Target, a bacterial helix-turn-helix domain protein: MAKAPENFAETVKEVRQQLGLSQEELAHELGVSFSTINRWENSKTVPFKLARRQFEAFCERMKKQGKLA

Starting antibody Fv: VH: QVQLVQSGAEVKETGESLNISCKVSGNFSTRGNISWVRQMPGNGLEWMGRIALSNGGTNYRPSFQGHVTISADKSTSTAYLQWRSLKASDTAMYYCARSEYGDDNPPGRRNGLDIWGQGTMVTVSS VL: EIVMTQSPLTLPVTPGAPASISCRSSQSLVASNGKSKLDWYLQKPGQSPQLLIYLASNRASGVPDRFSGSGSGTDFTLKISRVEAEDVGVYYCMQTYSFFDFGQGTRLEIK

This is the structural model for those sequences.
């Protein structure tokens, strides 16, 4: 398991904004609901399960593709 | 009003190290990337890489990976372009440029390099 | 790496005439949200580059409305409806889809 970011909500928002995506568009990319993305960005609570790993894998793909810094 | 102010011109010899800087002045924003762009004498623009100011994440054009290091100091709002060992082919004008990414609403994020530094001329002699 | 090809490489224009610059990418620049990640820049003689157009068709702040961008996918065009002396310089397209790549530039000259 990769290290948990200290502020997951802020990380999700940062990644989405770098990619130029709405919350709904990011939800589509990750295969989750809009309400899930909205809850992630507006909550200090961070899931420590498959959803976090899925998000991290997405971020690594975007970095390799030069879409995310 | 945001400005990018770069360090002054450099005259160096091959094999020397170099660190040039790009200071963001005015209202600082963590919602931006600083890119470095090279322009060799008589040639066009070449994007080298960028750094996200919020988290220090970097992307490099593959041809520059390992040759230069891009870094930033968040406390001074300054980005850096560094060489461990300069080559004569590093002689060029180097620009820094900012791209700002959007806020939560509306989703119209800017991807453009909308603010540019004045350039730093680097001359490397053998 | 996405190859960006501009044409023409040199564009002599009579003052007041329209100008058109083409930019073609080696692959689609359409992001998942449908936007084409293509910018246009102008570098006037002795100056830093300046942003003209972002996301294919949006004028940057302060850019006169005689400049317009169009196109999607792989084929893009920058148009200047009436060229003025201050428009002299080198025009670059740049893709922002994956890393960034500039075109080779189009030098606009007054004849």
């Amino acid at each position: 398991m990769a290290k948990a970011p200290e502020n997951f909500a802020e990380t999700v928002k940062e990644v989405r904004q770098q990619l130029g995506l709405s919350q709904e568009e990011l939800a589509h990319e990750l295969g989750v609901s809009f309400s899930t993305i909205n809850r992630w960005e507006n909550s200090k609570t961070v899931p420590f399960k498959l959803a976090r790993r899925q998000f991290e894998a997405f971020c690594e793909r975007m970095k390799k593709q030069g879409k995310l810094a | 009003q945001v400005q990018l102010v770069q360090s002054g011109a450099e005259v160096k010899e091959t094999g020397e190290s170099l660190n040039i800087s790009c200071k963001v002045s005015g209202n600082f924003s963590t919602r931006g990337n600083i890119s470095w762009v090279r322009q060799m004498p008589g040639n066009g623009l070449e994007w080298m890489g960028r750094i996200a100011l919020s988290n220090g994440g970097t992307n490099y054009r593959p041809s520059f990976q390992g040759h230069v290091t891009i870094s930033a100091d968040k406390s001074t709002s300054t980005a850096y372009l560094q060489w461990r060992s300069l080559k004569a082919s590093d002689t060029a004008m180097y620009y820094c440029a900012r791209s700002e990414y959007g806020d939560d609403n509306p989703p119209g994020r800017r991807n453009g390099l909308d603010i540019w530094g004045q350039g730093t001329m680097v001359t490397v002699s053998s | 790496e996405i190859v960006m090809t501009q044409s023409p490489l040199t564009l002599p224009v009579t003052p007041g005439a329209p100008a058109s610059i083409s930019c073609r990418s080696s692959q689609s620049l359409v992001a998942s949200n449908g936007k084409s990640k293509l910018d246009w820049y102008l570098q006037k003689p002795g100056q830093s580059p300046q942003l003209l157009i972002y996301l294919a068709s949006n004028r940057a702040s302060g850019v006169p409305d005689r400049f317009s961008g169009s196109g999607s996918g792989t084929d893009f065009t920058l148009k200047i409806s009436r060229v003025e002396a201050e428009d002299v310089g080198v025009y670059y397209c740049m893709q922002t889809y994956s890393f960034f790549d500039f075109g080779q530039g189009t030098r606009l000259e007054i004849k």

The site combined helical surface around Glu14, Gln17, Gln18, Glu25 and Glu29 with the loop at Gly20 and the C-terminal tail, Gln65 to Ala69. Binder residues are marked HC or LC for heavy or light chain and numbered sequentially along each; unmarked residues are the target's. All structures and binding effects here were computed, not measured.

At the start, HC Tyr101 lay against Glu14, Gln17 and Gln18 and, like HC Ser54, hydrogen-bonded to Glu14. HC Arg50, HC Asn59, LC Ser98 and LC Phe99 held the tail by its backbone, while LC Tyr97 engaged Lys67. LC Ser32 and LC Asn33 reached Glu29 and Gly20, respectively.

What HC Thr58Asn + HC Pro107Asn + LC Ser98Asp did to predicted binding was weaken it greatly. The variant could not be placed reliably on the target. Of the old residues, only LC Ser98 had made a firm contact, a hydrogen bond to the Gln65 backbone. Aspartate may have been a poor partner for a backbone carbonyl, though losing the proline could also have loosened CDR-H3.

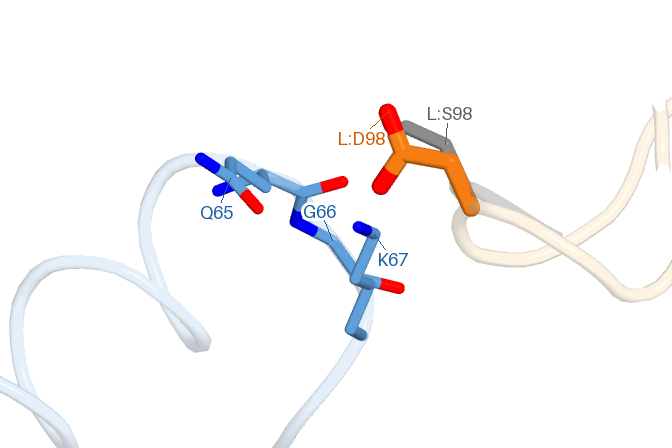
LC Ser98Asp is overlaid on the earlier pose, with the old side chain gray, the new one orange, and target Gln65, Gly66 and Lys67 blue. These views use one predicted model apiece and draw its polar contacts as dashes; only those that persist from model to model count as bonds in the text.

What HC Asn55Leu + LC Lys35Tyr did, basically, was reduce modelled binding sharply, leaving no dependable pose. HC Asn55 had only grazed Glu14, Gln18 and Ala69, and LC Lys35 had no lasting contact, so the contacts did not explain the loss.

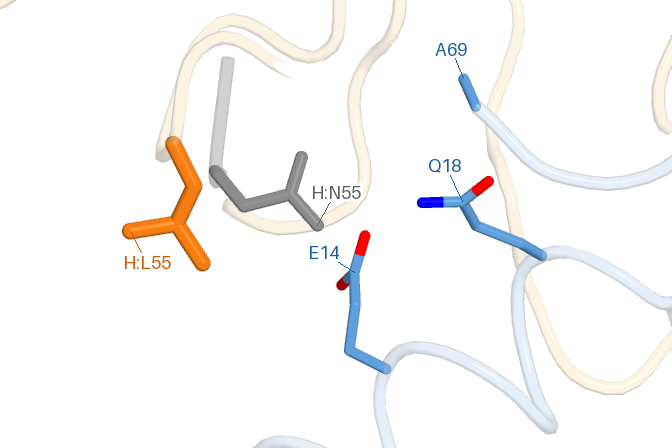
HC Asn55Leu is overlaid on the earlier pose beside Glu14, Gln18 and Ala69.

With HC Asn55Leu + HC Asp104Asn + LC Tyr97Glu, predicted binding went up against the starting design. The leucine settled against Thr11 and Glu14, and LC Glu97 replaced the tyrosine's hydrogen bond and packing at Lys67 with a salt bridge. HC Asn104 gave up faint contacts with Arg16 and Gln17. Closer packing and charge pairing were both plausible contributors, and all three swaps were carried forward.

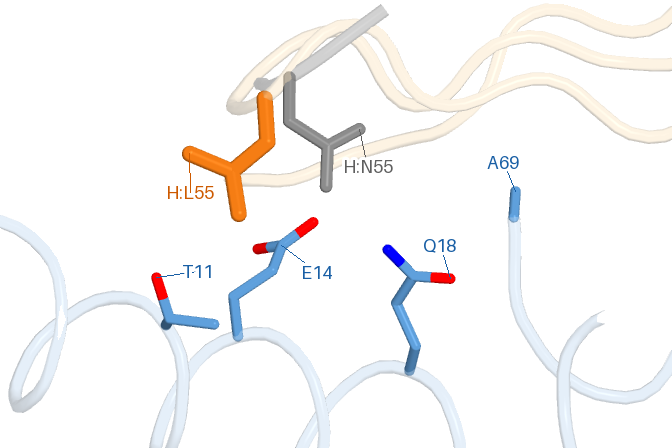
HC Asn55Leu is shown with Thr11, Glu14, Gln18 and Ala69.

The effect of HC Arg31Thr + HC Gly57Lys + HC Gly102Tyr was to weaken computed binding severely. No trustworthy complex emerged. In the best design so far, HC Arg31 in CDR-H1 formed salt bridges with Glu10 and Glu14, which threonine could not replace. Large side chains at the two glycines may also have crowded Ala69 and Gln17.

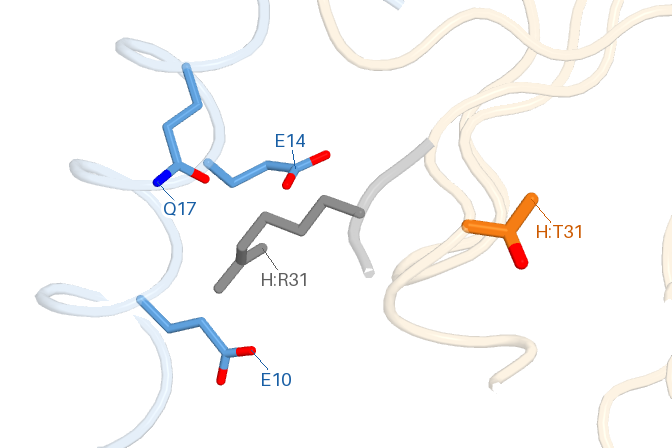
HC Arg31Thr is overlaid on the earlier pose near Glu10, Glu14 and Gln17.

HC Asp103Met + LC Phe99Tyr basically reduced predicted binding. In CDR-H3, a salt bridge to Arg16 gave way to methionine's glancing contact with Gln17. LC Tyr99 kept the main-chain hydrogen bond to Gly66 but no longer rested on Gln65. Either loss could have mattered.

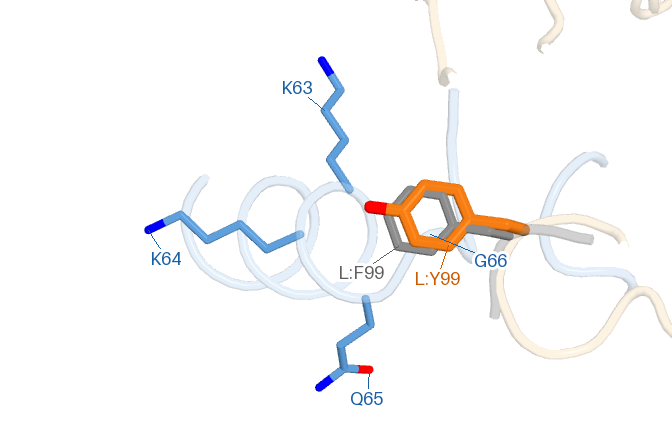
LC Phe99Tyr is shown with Lys63, Lys64, Gln65 and Gly66.

With HC Arg50Val + HC Ala52Tyr + HC Leu55Thr, expected binding fell far below the best design so far. The pose became uncertain. All three sat in CDR-H2: valine could not reproduce arginine's hydrogen bond to the Gly66 backbone, threonine offered Thr11 and Glu14 less nonpolar surface, and tyrosine may have been too large for the alanine's place.

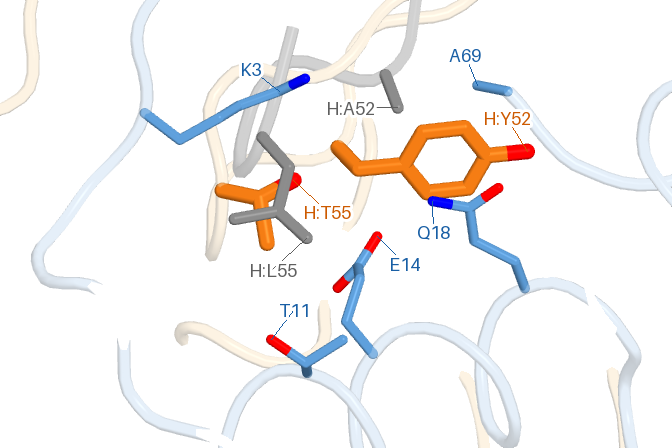
HC Ala52Tyr + HC Leu55Thr are shown with Thr11, Glu14, Gln18 and Ala69.

What HC Arg50Ala + HC Gly57Tyr + HC Asp103Asn did to modelled binding was weaken it. HC Tyr57 gained packing against Leu68, HC Asn103 bonded to Gln17, and HC Asn59 found the Lys63 backbone. These apparently did not repay losing the arginine's bond to Gly66, the Arg16 salt bridge, and contacts elsewhere with Glu14, Gly20 and Gln65.

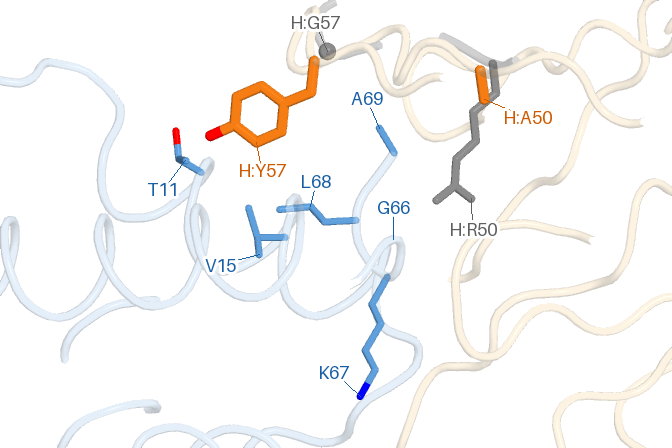
HC Arg50Ala + HC Gly57Tyr are shown with Gly66, Lys67, Leu68 and Ala69.

What HC Ala52Thr + HC Asp103Gln + LC Ser98His did, in essence, was cut predicted binding sharply. The threonine stayed peripheral and the histidine preserved the Gln65 backbone bond. Neutral HC Gln103, however, lost the Arg16 salt bridge, and CDR-L1 lost its hydrogen bonds to Glu29 and Gly20, suggesting that the disturbance spread beyond the swaps.

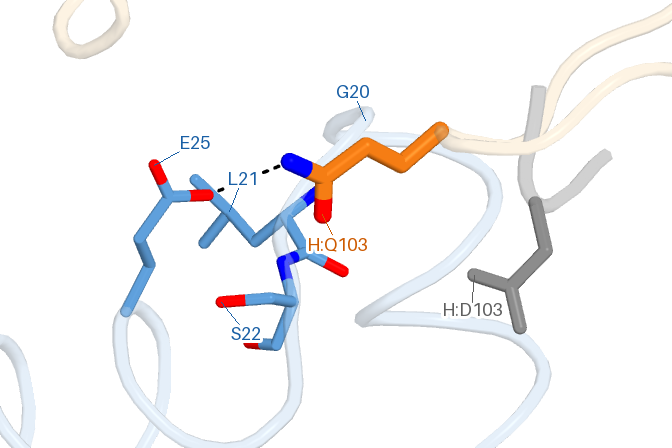
HC Asp103Gln is shown near Gly20, Leu21, Ser22 and Glu25, with the old binder laid onto the new pose.

HC Ser54Asp + HC Leu55Asn + LC Ser98Thr sent computed binding far below the best design so far. No convincing pose remained. HC Ser54 had hydrogen-bonded to Glu14, so aspartate probably set acid against acid, just as the neighbouring leucine was removed from Thr11 and Glu14.

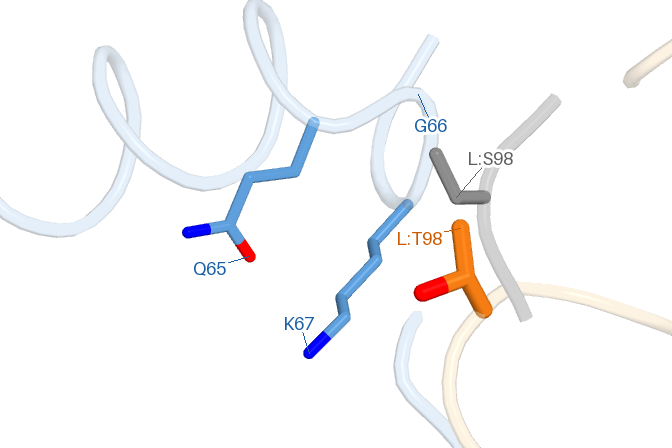
LC Ser98Thr is shown with Gln65, Gly66 and Lys67.

What HC Arg50Ile + HC Gly102Ser + LC Glu97Gly did to expected binding was weaken it drastically. The binder's placement was unresolved. The side chains holding the Gly66 backbone and the Lys67 charge had gone together, which plausibly released the tail; HC Gly102 had only brushed Gln17.

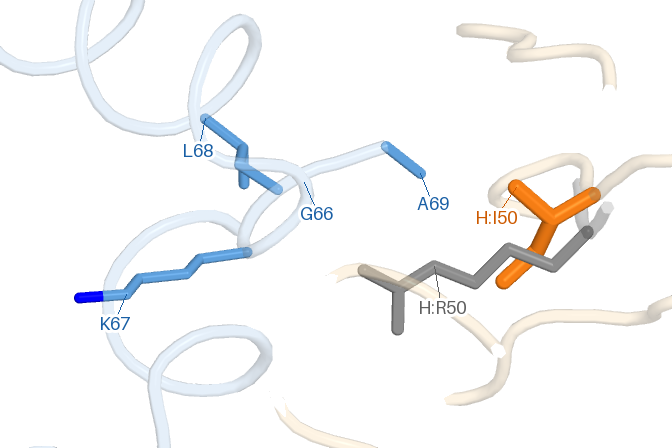
HC Arg50Ile is shown with Gly66, Lys67, Leu68 and Ala69.

HC Arg50Gln + HC Gly102Asn + LC Phe99Tyr basically left predicted binding as it was. HC Gln50 still lay against Ala69 but lost the Gly66 bond, LC Tyr99 lost the Gln65 packing, and HC Asn102 made no persistent contact. New hydrogen bonds from LC Asn33 to Glu25 and LC Lys37 to the Leu19 backbone may have compensated. The swaps were not kept.

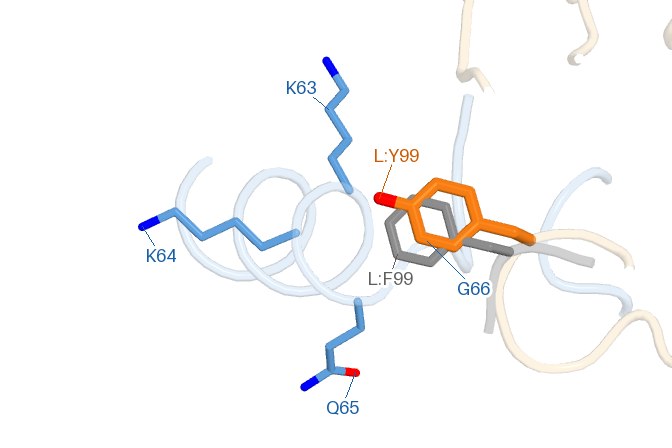
LC Phe99Tyr is shown beside Lys63, Lys64, Gln65 and Gly66.

With HC Asp103Gly + HC Gly108Ile + LC Ser36Asn, modelled binding rose above the best design so far. The Arg16 salt bridge disappeared, but HC Gly103 hydrogen-bonded to Arg16 and Gln17 through its own backbone. Having no side chain probably let the loop approach the helix more closely. HC Ile108 only skimmed Gly20 and LC Asn36 had no stable contact, though indirect effects were possible. All three were carried forward.

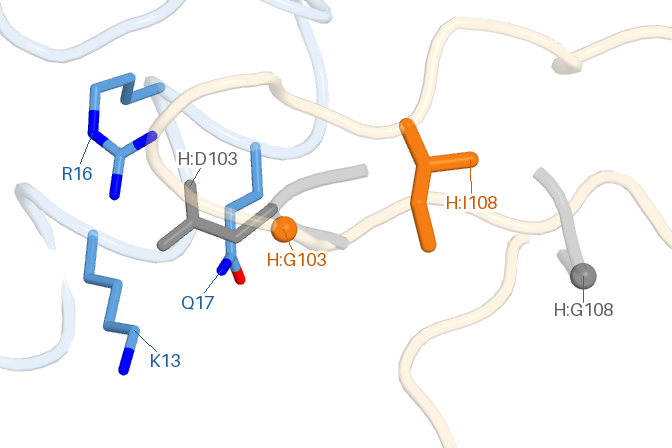
HC Asp103Gly + HC Gly108Ile are shown with Lys13, Arg16 and Gln17.

The effect of HC Asn33Met + HC Asn59Glu + HC Arg109Val was to weaken predicted binding greatly, with no reliable pose. Valine could not maintain HC Arg109's salt bridge to Glu25, and glutamate put negative charge where HC Asn59 had lain against the terminal Ala69. HC Asn33 had been only marginally involved.

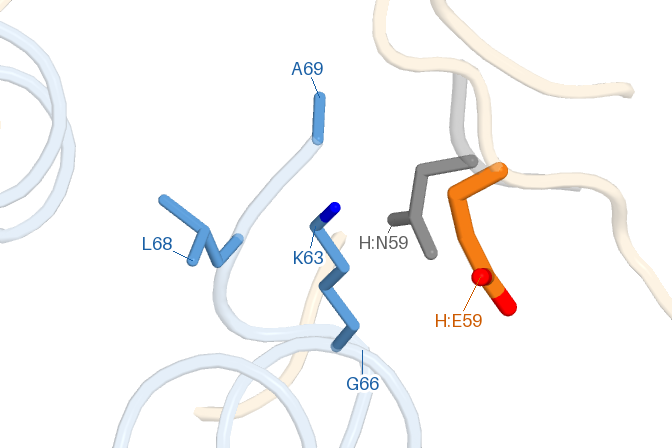
HC Asn59Glu is overlaid on the earlier pose near Lys63, Gly66, Leu68 and Ala69.

What HC Asn33Ile + LC Lys35Tyr did, basically, was boost computed binding. In CDR-H1, isoleucine packed against Gln18, which asparagine had scarcely reached, presumably by covering the glutamine's aliphatic stem. LC Tyr35 made no consistent contact, so isoleucine was the likelier contributor, though it was not tested alone. Both were kept. HC Leu55 and LC Tyr35, which had fared badly together in the starting design, were evidently tolerated in this background.

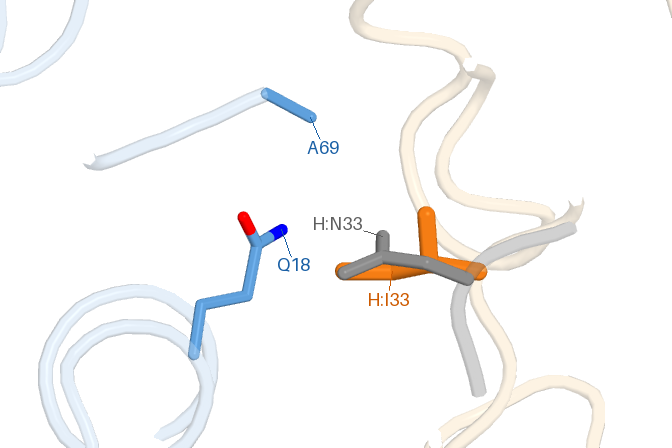
HC Asn33Ile is shown with Gln18 and Ala69.

With HC Leu55Asn + HC Gly103Asp, predicted binding dropped far below the best design so far. These reversions reduced the leucine's packing against Glu14 to a light touch and removed the glycine's backbone bonds to Arg16 and Gln17. The aspartate did not recover its salt bridge, and neighbouring HC Asn104 lost its backbone bond to Arg16.

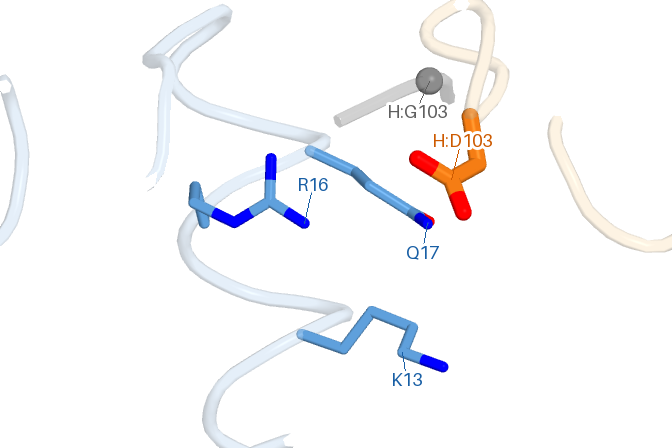
HC Gly103Asp is shown with Lys13, Arg16 and Gln17.

What HC Gly103Phe + HC Asn105Ser + LC Phe99Tyr did to modelled binding was weaken it severely. Phenylalanine leaned on Gln17, but the glycine's backbone bonds went, as did the contacts of HC Asn104 with Arg16, HC Asn105 with Gln23 and HC Pro107 with Gly20. That stretch of CDR-H3 seemed to have lifted away. LC Tyr99 again lost the Gln65 packing.

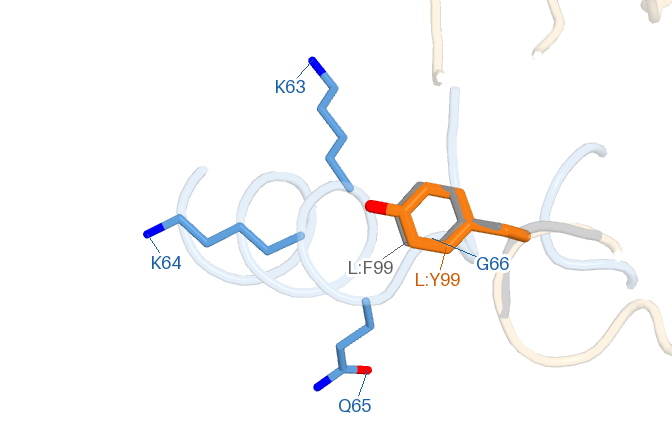
LC Phe99Tyr is shown near Lys63, Lys64, Gln65 and Gly66.

HC Arg50Phe + HC Thr58Gln + LC Glu97Gln, put simply, reduced expected binding. The ring lay against Leu68 and Ala69 but could not hydrogen-bond to Gly66, and neutral LC Gln97 lost the Lys67 salt bridge. HC Gln58 stayed peripheral, while HC Asn59 traded Ala69 packing for a bond to the Lys63 backbone. Added nonpolar contact apparently could not replace the polar hold on the tail.

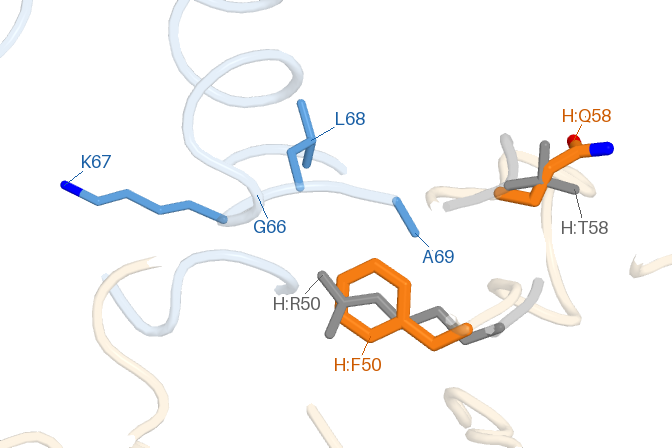
HC Arg50Phe + HC Thr58Gln are shown with Gly66, Lys67, Leu68 and Ala69.

HC Arg50Tyr + HC Gly102Phe + HC Gly103Asp took predicted binding far below the best design so far. The tyrosine bonded to Gln18 instead of Gly66, the phenylalanine found no steady partner, and an Arg16 salt bridge replaced HC Gly103's backbone bonds. Despite gains at Thr11, Glu25 and Gly66, HC Ile33 lost Gln18, HC Ser54 lost Glu14 and HC Asn59 lost Leu68, suggesting a shifted interface.

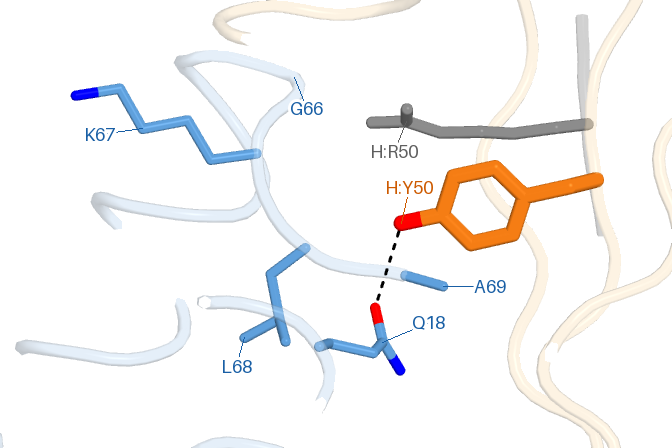
HC Arg50Tyr is shown with Gln18, Gly66, Lys67, Leu68 and Ala69.

The best design overall carried HC Asn33Ile + HC Asn55Leu + HC Asp103Gly + HC Asp104Asn + HC Gly108Ile + LC Lys35Tyr + LC Ser36Asn + LC Tyr97Glu. It was predicted to bind far better than the start, with a confidently modelled interface.

Its sequence: VH: QVQLVQSGAEVKETGESLNISCKVSGNFSTRGIISWVRQMPGNGLEWMGRIALSLGGTNYRPSFQGHVTISADKSTSTAYLQWRSLKASDTAMYYCARSEYGGNNPPIRRNGLDIWGQGTMVTVSS VL: EIVMTQSPLTLPVTPGAPASISCRSSQSLVASNGYNKLDWYLQKPGQSPQLLIYLASNRASGVPDRFSGSGSGTDFTLKISRVEAEDVGVYYCMQTESFFDFGQGTRLEIK

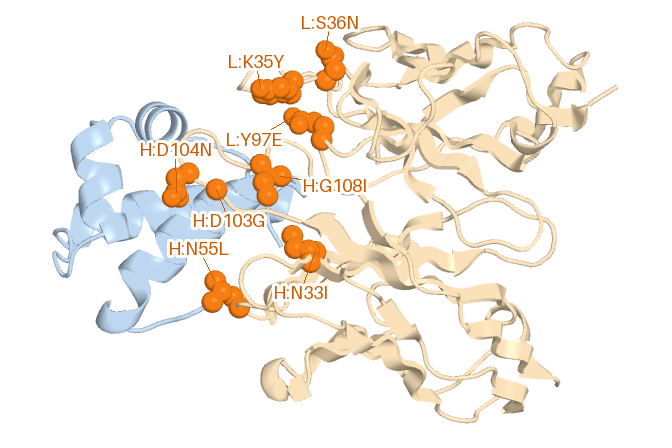
The whole final complex is shown with the target pale blue, the binder pale orange, and side chains that differ from the start as orange spheres.

Since every variant combined swaps, the preferences at single positions remain inferences. Along the helix bearing Glu14 and Gln18, the predictions favored aliphatic packing from HC Ile33 and HC Leu55, beside hydroxyl donors at HC Ser54 and HC Tyr101. In CDR-H3 they favored glycine at HC 103, with its backbone against Arg16 and Gln17, followed by amides at HC 104 and HC 105 for Arg16 and Gln23, HC Pro107 over Gly20 to Ser22, and HC Arg109 opposite Glu25. At the tail they favored an acid at LC 97 for Lys67, and hydrogen bonds to the target backbone from HC Arg50, HC Asn59, LC Ser98 and LC Phe99.

The predictions went against variants that put a side chain back at HC 103, placed acids at HC 54, HC 59 or LC 98, or removed the arginines facing Glu10, Glu14 and Glu25. No variant replacing HC Arg50 or HC Gly102, or carrying LC Tyr99, did better than break even.